# Mutating a nanobody against a DUF2513 protein

The target is a DUF2513 domain-containing protein from Alcaligenaceae, and the sequence used may be one domain of it. The binding site combines its N-terminal segment, an acidic loop and helical surfaces bearing both nonpolar and polar side chains.

Target sequence: MQRDFDLVVTILGAFRDADAATLTGREVTQAVQELAEGDLPAPVVEHHLEILADAGLAKKLTEGPTGQDAVWRITWKGYDALEQDDEDEEEEEEDDDLEYDEE

Starting nanobody: QVQLQESGGGLVQPGGSLRLSCAASGFTYDDSLSSWVRQAPGEGREWVSVIEDGKGTTYYVDSVKGRFTIARDNVKNTLYLLMDSLKSDDTAVYYCAKYVIYSVFSDFQYWGQGTQVTVSS

Predicted complex (target, then binder):
């Protein structure tokens, strides 16, 4: 069985949607697990956070006693990546909106 | 494409031991993670253990620490879960899952069919 699940986009979205400037690894994991129906291991989410940091899309602000206690934030590059994805989605919606504009 | 097949489940008494195996076929990936996830009847899935396939770093949920051991044989491309001191609360279907990371924006999640573990006196 195979599932295609864009974990990186989901993590970046969790930061965008948060009421706080930062999220712990636990908070990111919880947000992502709700979409994955609770079957996504916390270490997998933490591993992807490290990959995002290596790519400059997120930054670890503090370590914690566990990886779940580490504190993270999204970077400007991370927001740009989400904005680019939103532009692609809005471009598709604008194509549908041609009907609406004709109204 | 990656295919996963679990085996080694069965009926055991409390305090007993089992070794689960998960044979993988398809591509071999050094930058992947492998995991065991279980689901008890009427409950959601709970991850149990993770191993980083490249570095070999292991992780366990608190409820199984000291009792379960995850291990990988990279030559056989096989994942193991050694379960000792089994309790009735460990009764569940156990799935192996593999998380393959091709790039920052390209990752896949693969699952086996599951193997039943029943701990009952």
């Amino acid at each position: 069985m195979q599932r295609d699940f864009d974990l990186v986009v989901t993590i970046l979205g969790a930061f965008r949607d948060a009421d706080a400037a930062t999220l712990t690894g636990r908070e990111v994991t919880q947000a992502v697990q709700e979409l994955a129906e609770g079957d996504l291991p916390a270490p997998v989410v933490e591993h992807h956070l490290e990959i995002l940091a290596d790519a400059g899309l997120a930054k670890k602000l503090t370590e914690g006693p566990t990886g779940q206690d580490a504190v993270w934030r999204i970077t400007w590059k991370g927001y740009d990546a989400l904005e680019q994805d939103d532009e692609d989605e809005e471009e598709e919606e604008e194509d549908d909106d041609l009907e609406y504009d004709e109204e | 494409q990656v295919q996963l097949q679990e085996s080694g489940g069965g009926l055991v008494q409390p305090g007993g031991s089992l070794r689960l195996s998960c044979a993988a076929s398809g591509f071999t990936y050094d930058d992947s993670l492998s995991s065991w996830v279980r689901q008890a009847p009427g409950e959601g899935r709970e991850w149990v253990s993770v191993i980083e396939d490249g570095k070999g770093t292991t992780y366990y949920v608190d409820s199984v620490k000291g009792r379960f051991t995850i291990a990988r044989d990279n030559v056989k491309n096989t994942l193991y879960l050694l379960m000792d001191s089994l309790k009735s609360d460990d009764t569940a279907v156990y799935y192996c899952a593999k998380y393959v990371i091709y790039s920052v924006f390209s990752d896949f999640q693969y699952w086996g069919q599951g193997t039943q573990v029943t701990v009952s006196s």

All structures are predicted, and every change in binding is a computational model's assessment of them, with nothing measured. Numbering runs sequentially along each chain and follows no antibody scheme. Target residues are labelled as such, and all others belong to the nanobody. Each variant is built from, and compared with, the best design so far, called the incumbent.

1. D107→L, in CDR3, is predicted to stabilize the complex. The aspartate hydrogen-bonds to target H48 but lies near the like charge of target D6. Leucine instead rests against target L7 and H48, while the backbone of V104 picks up a hydrogen bond to that histidine. Relief of repulsion and added nonpolar contact probably outweigh the losses, which include a hydrogen bond from Q109 to target R3. This variant becomes the incumbent.

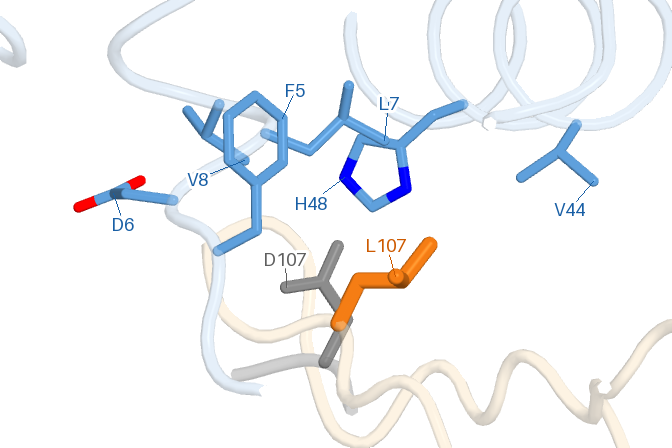
D107→L near target D6, L7 and H48, with the old side chain gray, the new one orange and target residues blue. These views use one predicted model apiece and draw its polar contacts as dashes; a bond that most other predictions lack is treated as absent in the text.

2. Together, E52→N, G54→S, Y59→R and F105→M are predicted to boost binding greatly. In CDR2, arginine keeps the tyrosine's contact with target P43 and adds a salt bridge to target E46, while positions 52 and 54 make little or no contact. In CDR3, methionine retains target V8 and A81 but leaves target L57. The salt bridge is a plausible contributor, though no mutation is isolated here. All four are carried forward.

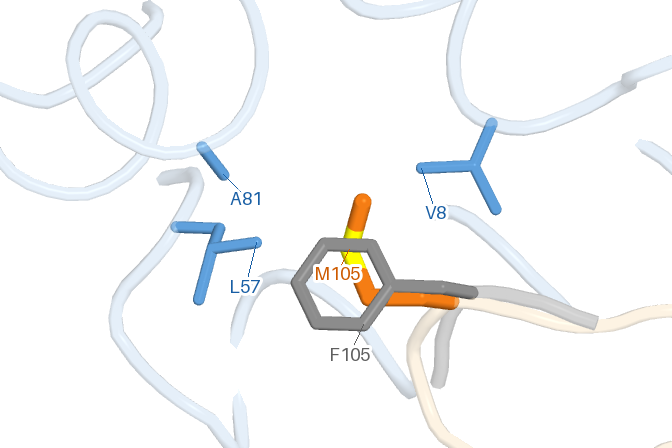
F105→M beside target V8, L57 and A81.

3. R59→I is predicted to destabilize the complex severely. Isoleucine still touches target P43 but cannot pair with target E46, which suggests that arginine's charged tip supplies something nonpolar contact cannot replace. The incumbent stays.

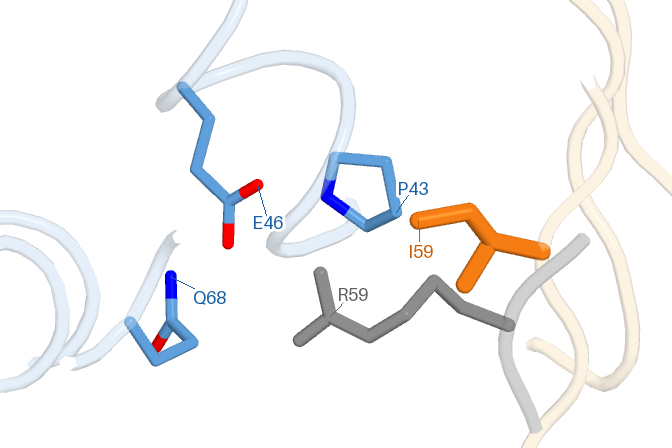
R59→I with target P43, E46 and Q68.

4. Combining N52→H, I101→Q, Q109→Y and Y110→Q is predicted to diminish binding sharply. Q101 gains a hydrogen bond to target H48 but loses contact with target H47, and Y109 adds a hydrogen bond to target D39. Contacts at 52 and 110 are unchanged, while V104 loses target I51. The new bonds may not repay the cost of taking polar groups out of water, but the cause cannot be assigned to one mutation. None is kept.

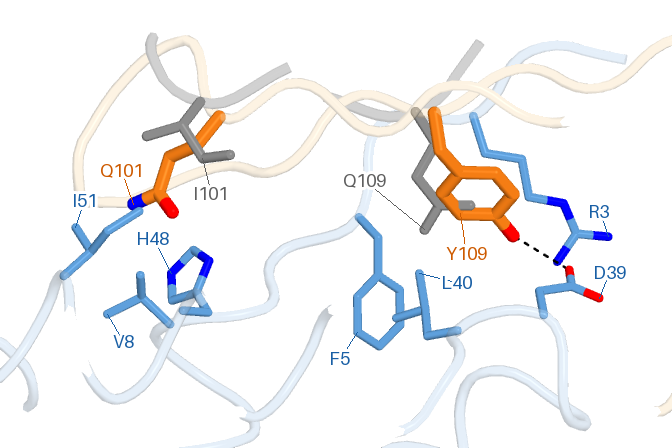
Q109→Y and I101→Q among target R3, D39, H48 and I51.

5. With R59→Y, Y99→D, M105→Y and Q109→E, the prediction is a greatly destabilized complex, so the incumbent stands. No reliable binding arrangement emerges, leaving only the old contacts to reason from. The variant removes the partner of target E46 and the ring that lies against target L40, P41 and V44. Its two new carboxylates might also be repelled by the acidic loop.

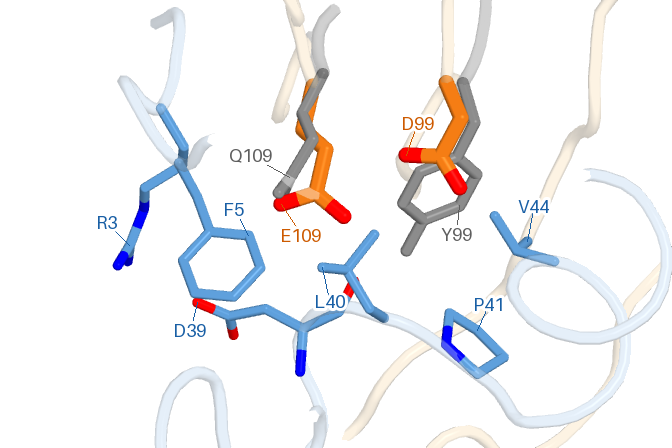
Q109→E and Y99→D laid onto the incumbent's pose, near target R3, D39, L40 and P41.

6. D31→Y, S35→G, Y99→F and S103→L are jointly predicted to diminish binding strongly and are set aside. Phenylalanine preserves the ring contacts at 99 but lacks the hydroxyl that bonds to the backbone of target D39. In CDR1, the hydrogen bond from D31 to target H47 also disappears, and positions 35 and 103 lose only marginal contacts. Either missing bond could matter.

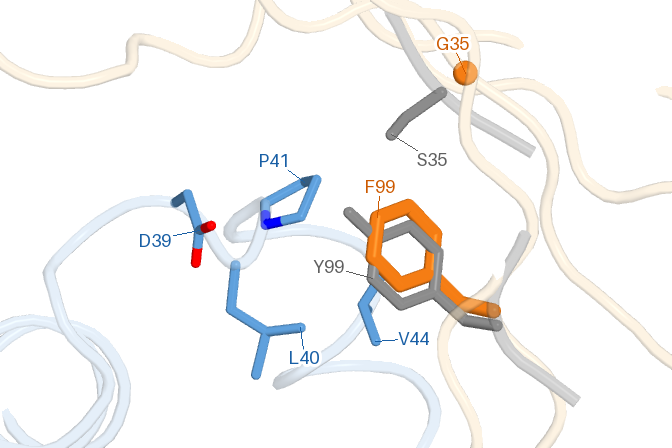
Y99→F and S35→G beside target D39, L40, P41 and V44.

7. V104→Y is predicted to leave binding essentially unchanged. The backbone hydrogen bond to target H48 survives, as does contact with target A55, while the side chain exchanges target I51 for target L57. This looks like an even trade of nonpolar contacts, and the incumbent keeps valine.

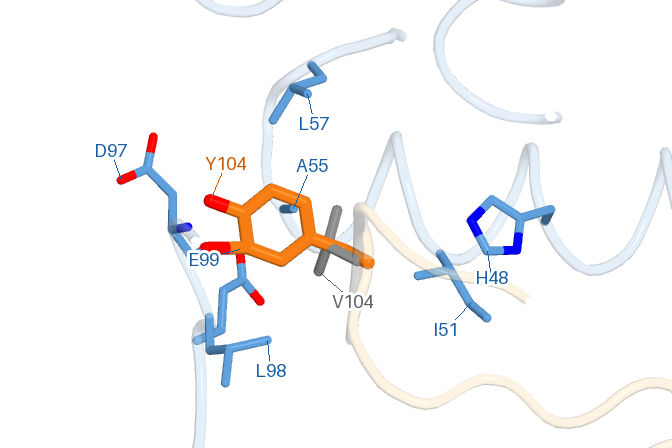
V104→Y with target H48, I51, A55 and L57.

8. A variant carrying L33→F, R59→Y, M105→F and Q109→T is predicted to destabilize the complex greatly. Q109 pairs backbone to backbone with target R3 and leans on target L40, whereas threonine only grazes them. The salt bridge to target E46 goes too. The phenylalanines at 33 and 105 reach target V44 and L57 respectively, apparently without compensating. The incumbent remains.

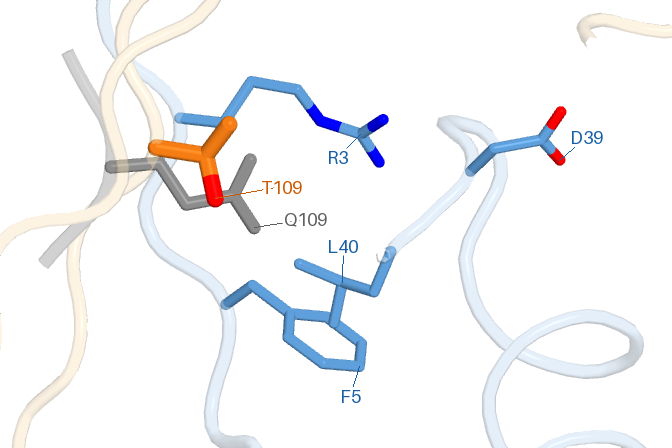
Q109→T near target R3, F5, D39 and L40.

9. L33→T, in CDR1, is predicted to diminish binding steeply. Leucine lies against target H47, but the shorter, more polar threonine meets target V44 instead. I101 also loses target H47, suggesting that the two nonpolar side chains cover this histidine together. Leucine is retained.

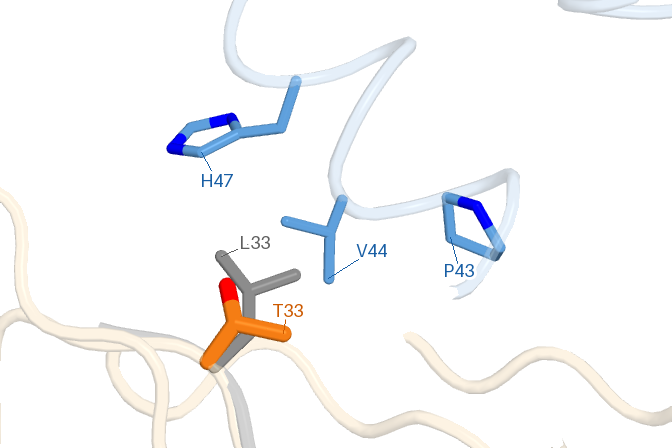
L33→T beside target P43, V44 and H47.

10. Introducing R59→Y, I101→V, V104→S and M105→Y is predicted to destabilize the complex heavily. The model cannot place this variant with confidence, so its contacts are unknown. Likely liabilities are the missing charge opposite target E46 and the reduced nonpolar surface facing target I51 and A55. Nothing is carried forward.

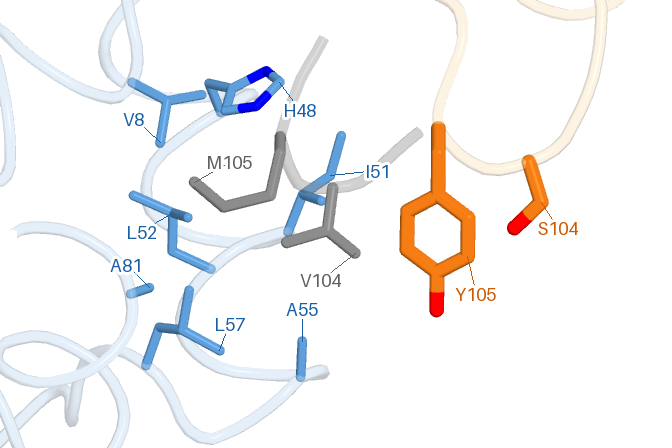
M105→Y and V104→S overlaid on the incumbent's pose, with target V8, I51, A55 and A81.

11. R59→W is predicted to diminish binding drastically, and arginine stays. Again there is no trustworthy pose. Tryptophan cannot form a salt bridge with target E46, so the result fits the reading of variant 3, though the ring's bulk may add a penalty.

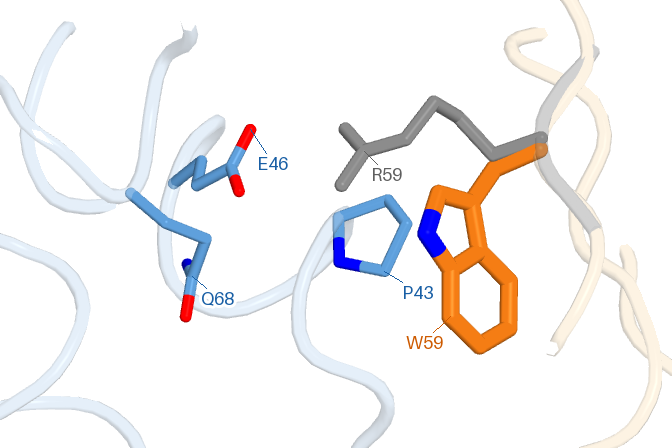
R59→W placed on the incumbent's pose, near target P43, E46 and Q68.

12. The CDR3 mutations S103→G, L107→N, Q109→N and Y110→R are predicted to destabilize the complex greatly. R110 gains a salt bridge to target D4, but N107 sets a polar amide against target L7, and the shorter N109 loses target L40. The hydrogen bonds from Y99 to target D39 and from V104 to target H48 also vanish. The loop may sit less well overall, and the incumbent holds.

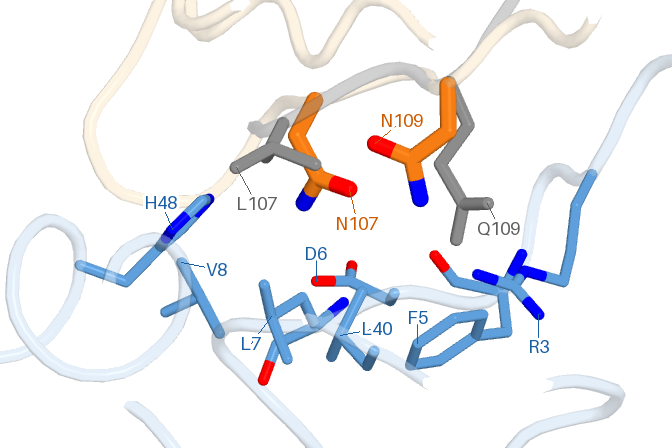
Q109→N and L107→N among target R3, L7, L40 and H48.

13. For S35→I, predicted binding is much diminished. This CDR1 serine only brushes target P41, and isoleucine only brushes target V44. The losses appear elsewhere, as V50, V104 and Q109 part from target P41, I51 and L40 respectively. The larger side chain perhaps displaces its neighbours, and serine is kept.

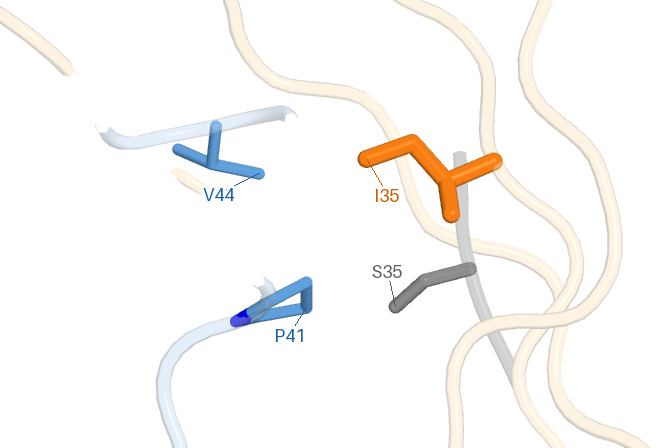
S35→I with target P41 and V44.

14. L33→F, S35→R, R59→V and M105→W together are predicted to destabilize the complex severely. Without a dependable pose, the new contacts cannot explain why. Three positions grow bulkier while the partner of target E46 is removed, and any of these changes could contribute. The incumbent is unchanged.

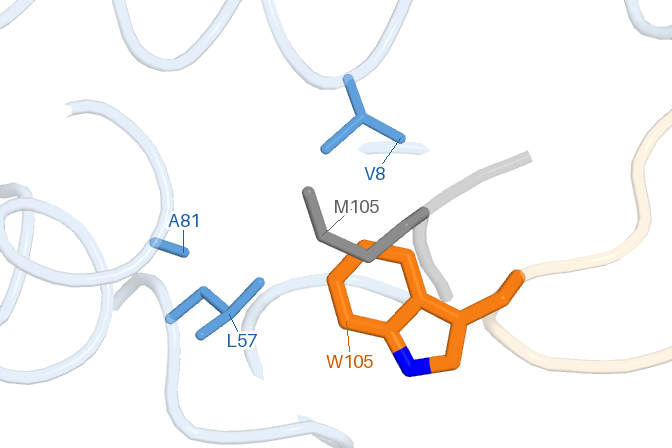
M105→W near target V8, L57 and A81.

15. M105→V is predicted to diminish binding. Methionine spans target V8 and A81, whereas valine reaches only the former. Both side chains are nonpolar, so length and flexibility probably make the difference. Methionine stays.

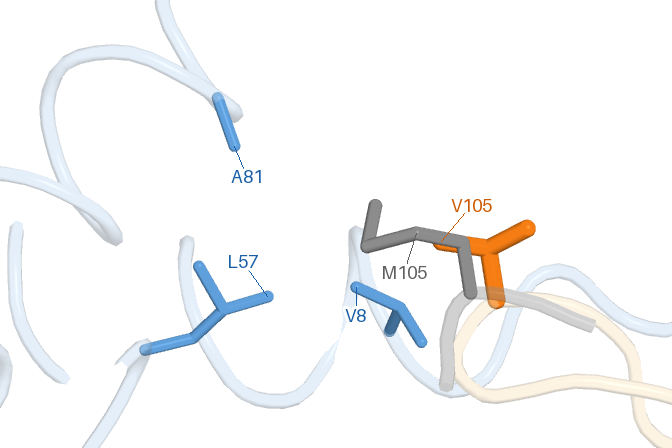
M105→V beside target V8, L57 and A81.

16. The combination of L33→I, R59→Y, M105→F and L107→A is predicted to destabilize the complex strongly and is not adopted. Y59 makes no lasting contact, and alanine gives up target L7. Y99 now meets target L7 and H48 and leaves target D39 and P41, perhaps shifting into the space vacated at 107. The extra nonpolar contacts of I33 and F105 do not appear to offset these changes.

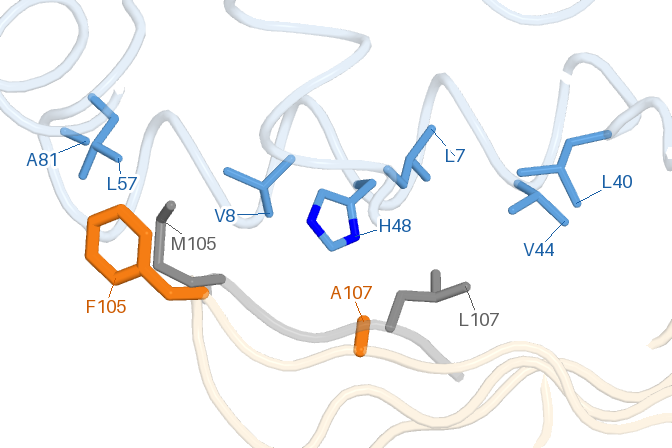
M105→F and L107→A among target L7, V8, H48, L57 and A81.

17. V104→I is predicted to diminish binding greatly. Like valine, isoleucine touches target I51 and A55 and bonds through its backbone to target H48. The contacts do not explain the result, and neither does size alone, since the larger tyrosine is tolerated. Valine remains.

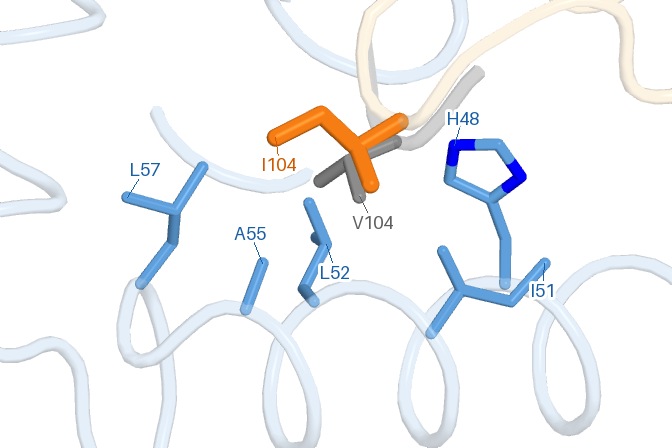
V104→I with target H48, I51, L52 and A55.

The best design overall is variant 2, which carries E52→N, G54→S, Y59→R, F105→M and D107→L. It is predicted to bind far better than the starting nanobody, and its interface is modelled with confidence.

Final nanobody: QVQLQESGGGLVQPGGSLRLSCAASGFTYDDSLSSWVRQAPGEGREWVSVINDSKGTTRYVDSVKGRFTIARDNVKNTLYLLMDSLKSDDTAVYYCAKYVIYSVMSLFQYWGQGTQVTVSS

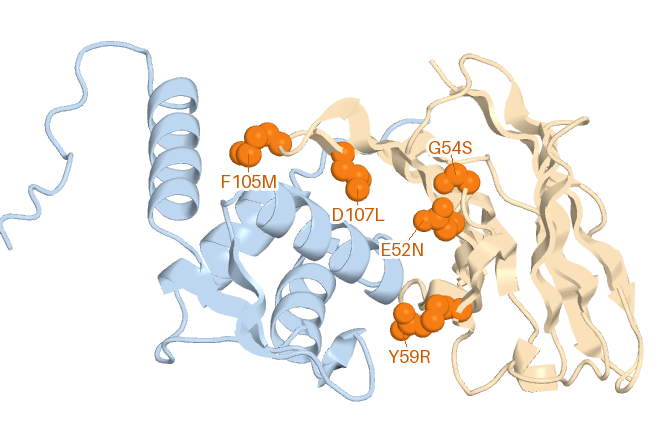
The final complex, with the target pale blue, the nanobody pale orange and the side chains that differ from the start as orange spheres.

Against this target, the predictions favor a nonpolar CDR3 face: I101 on target H47, H48 and I51, valine or tyrosine at 104 by target A55, a long M105 across target V8 and A81, and L107 on target L7. Around it they favor arginine at 59 opposite target E46, leucine at 33 against target H47, and a small serine at 35.

The preferred model also keeps W47, V50 and Y99 around target P41. Its hydrogen bonds link Y99 to target D39 and D31 to target H47, and the backbones of V104, Q109 and W111 to target H48, R3 and M1 respectively.

The predictions disfavor an acidic side chain near target D6, uncharged replacements at 59, threonine at 33, valine at 105, and isoleucine at 35 or 104. They also caution against adding a hydrogen bond or salt bridge when established contacts are lost along with it.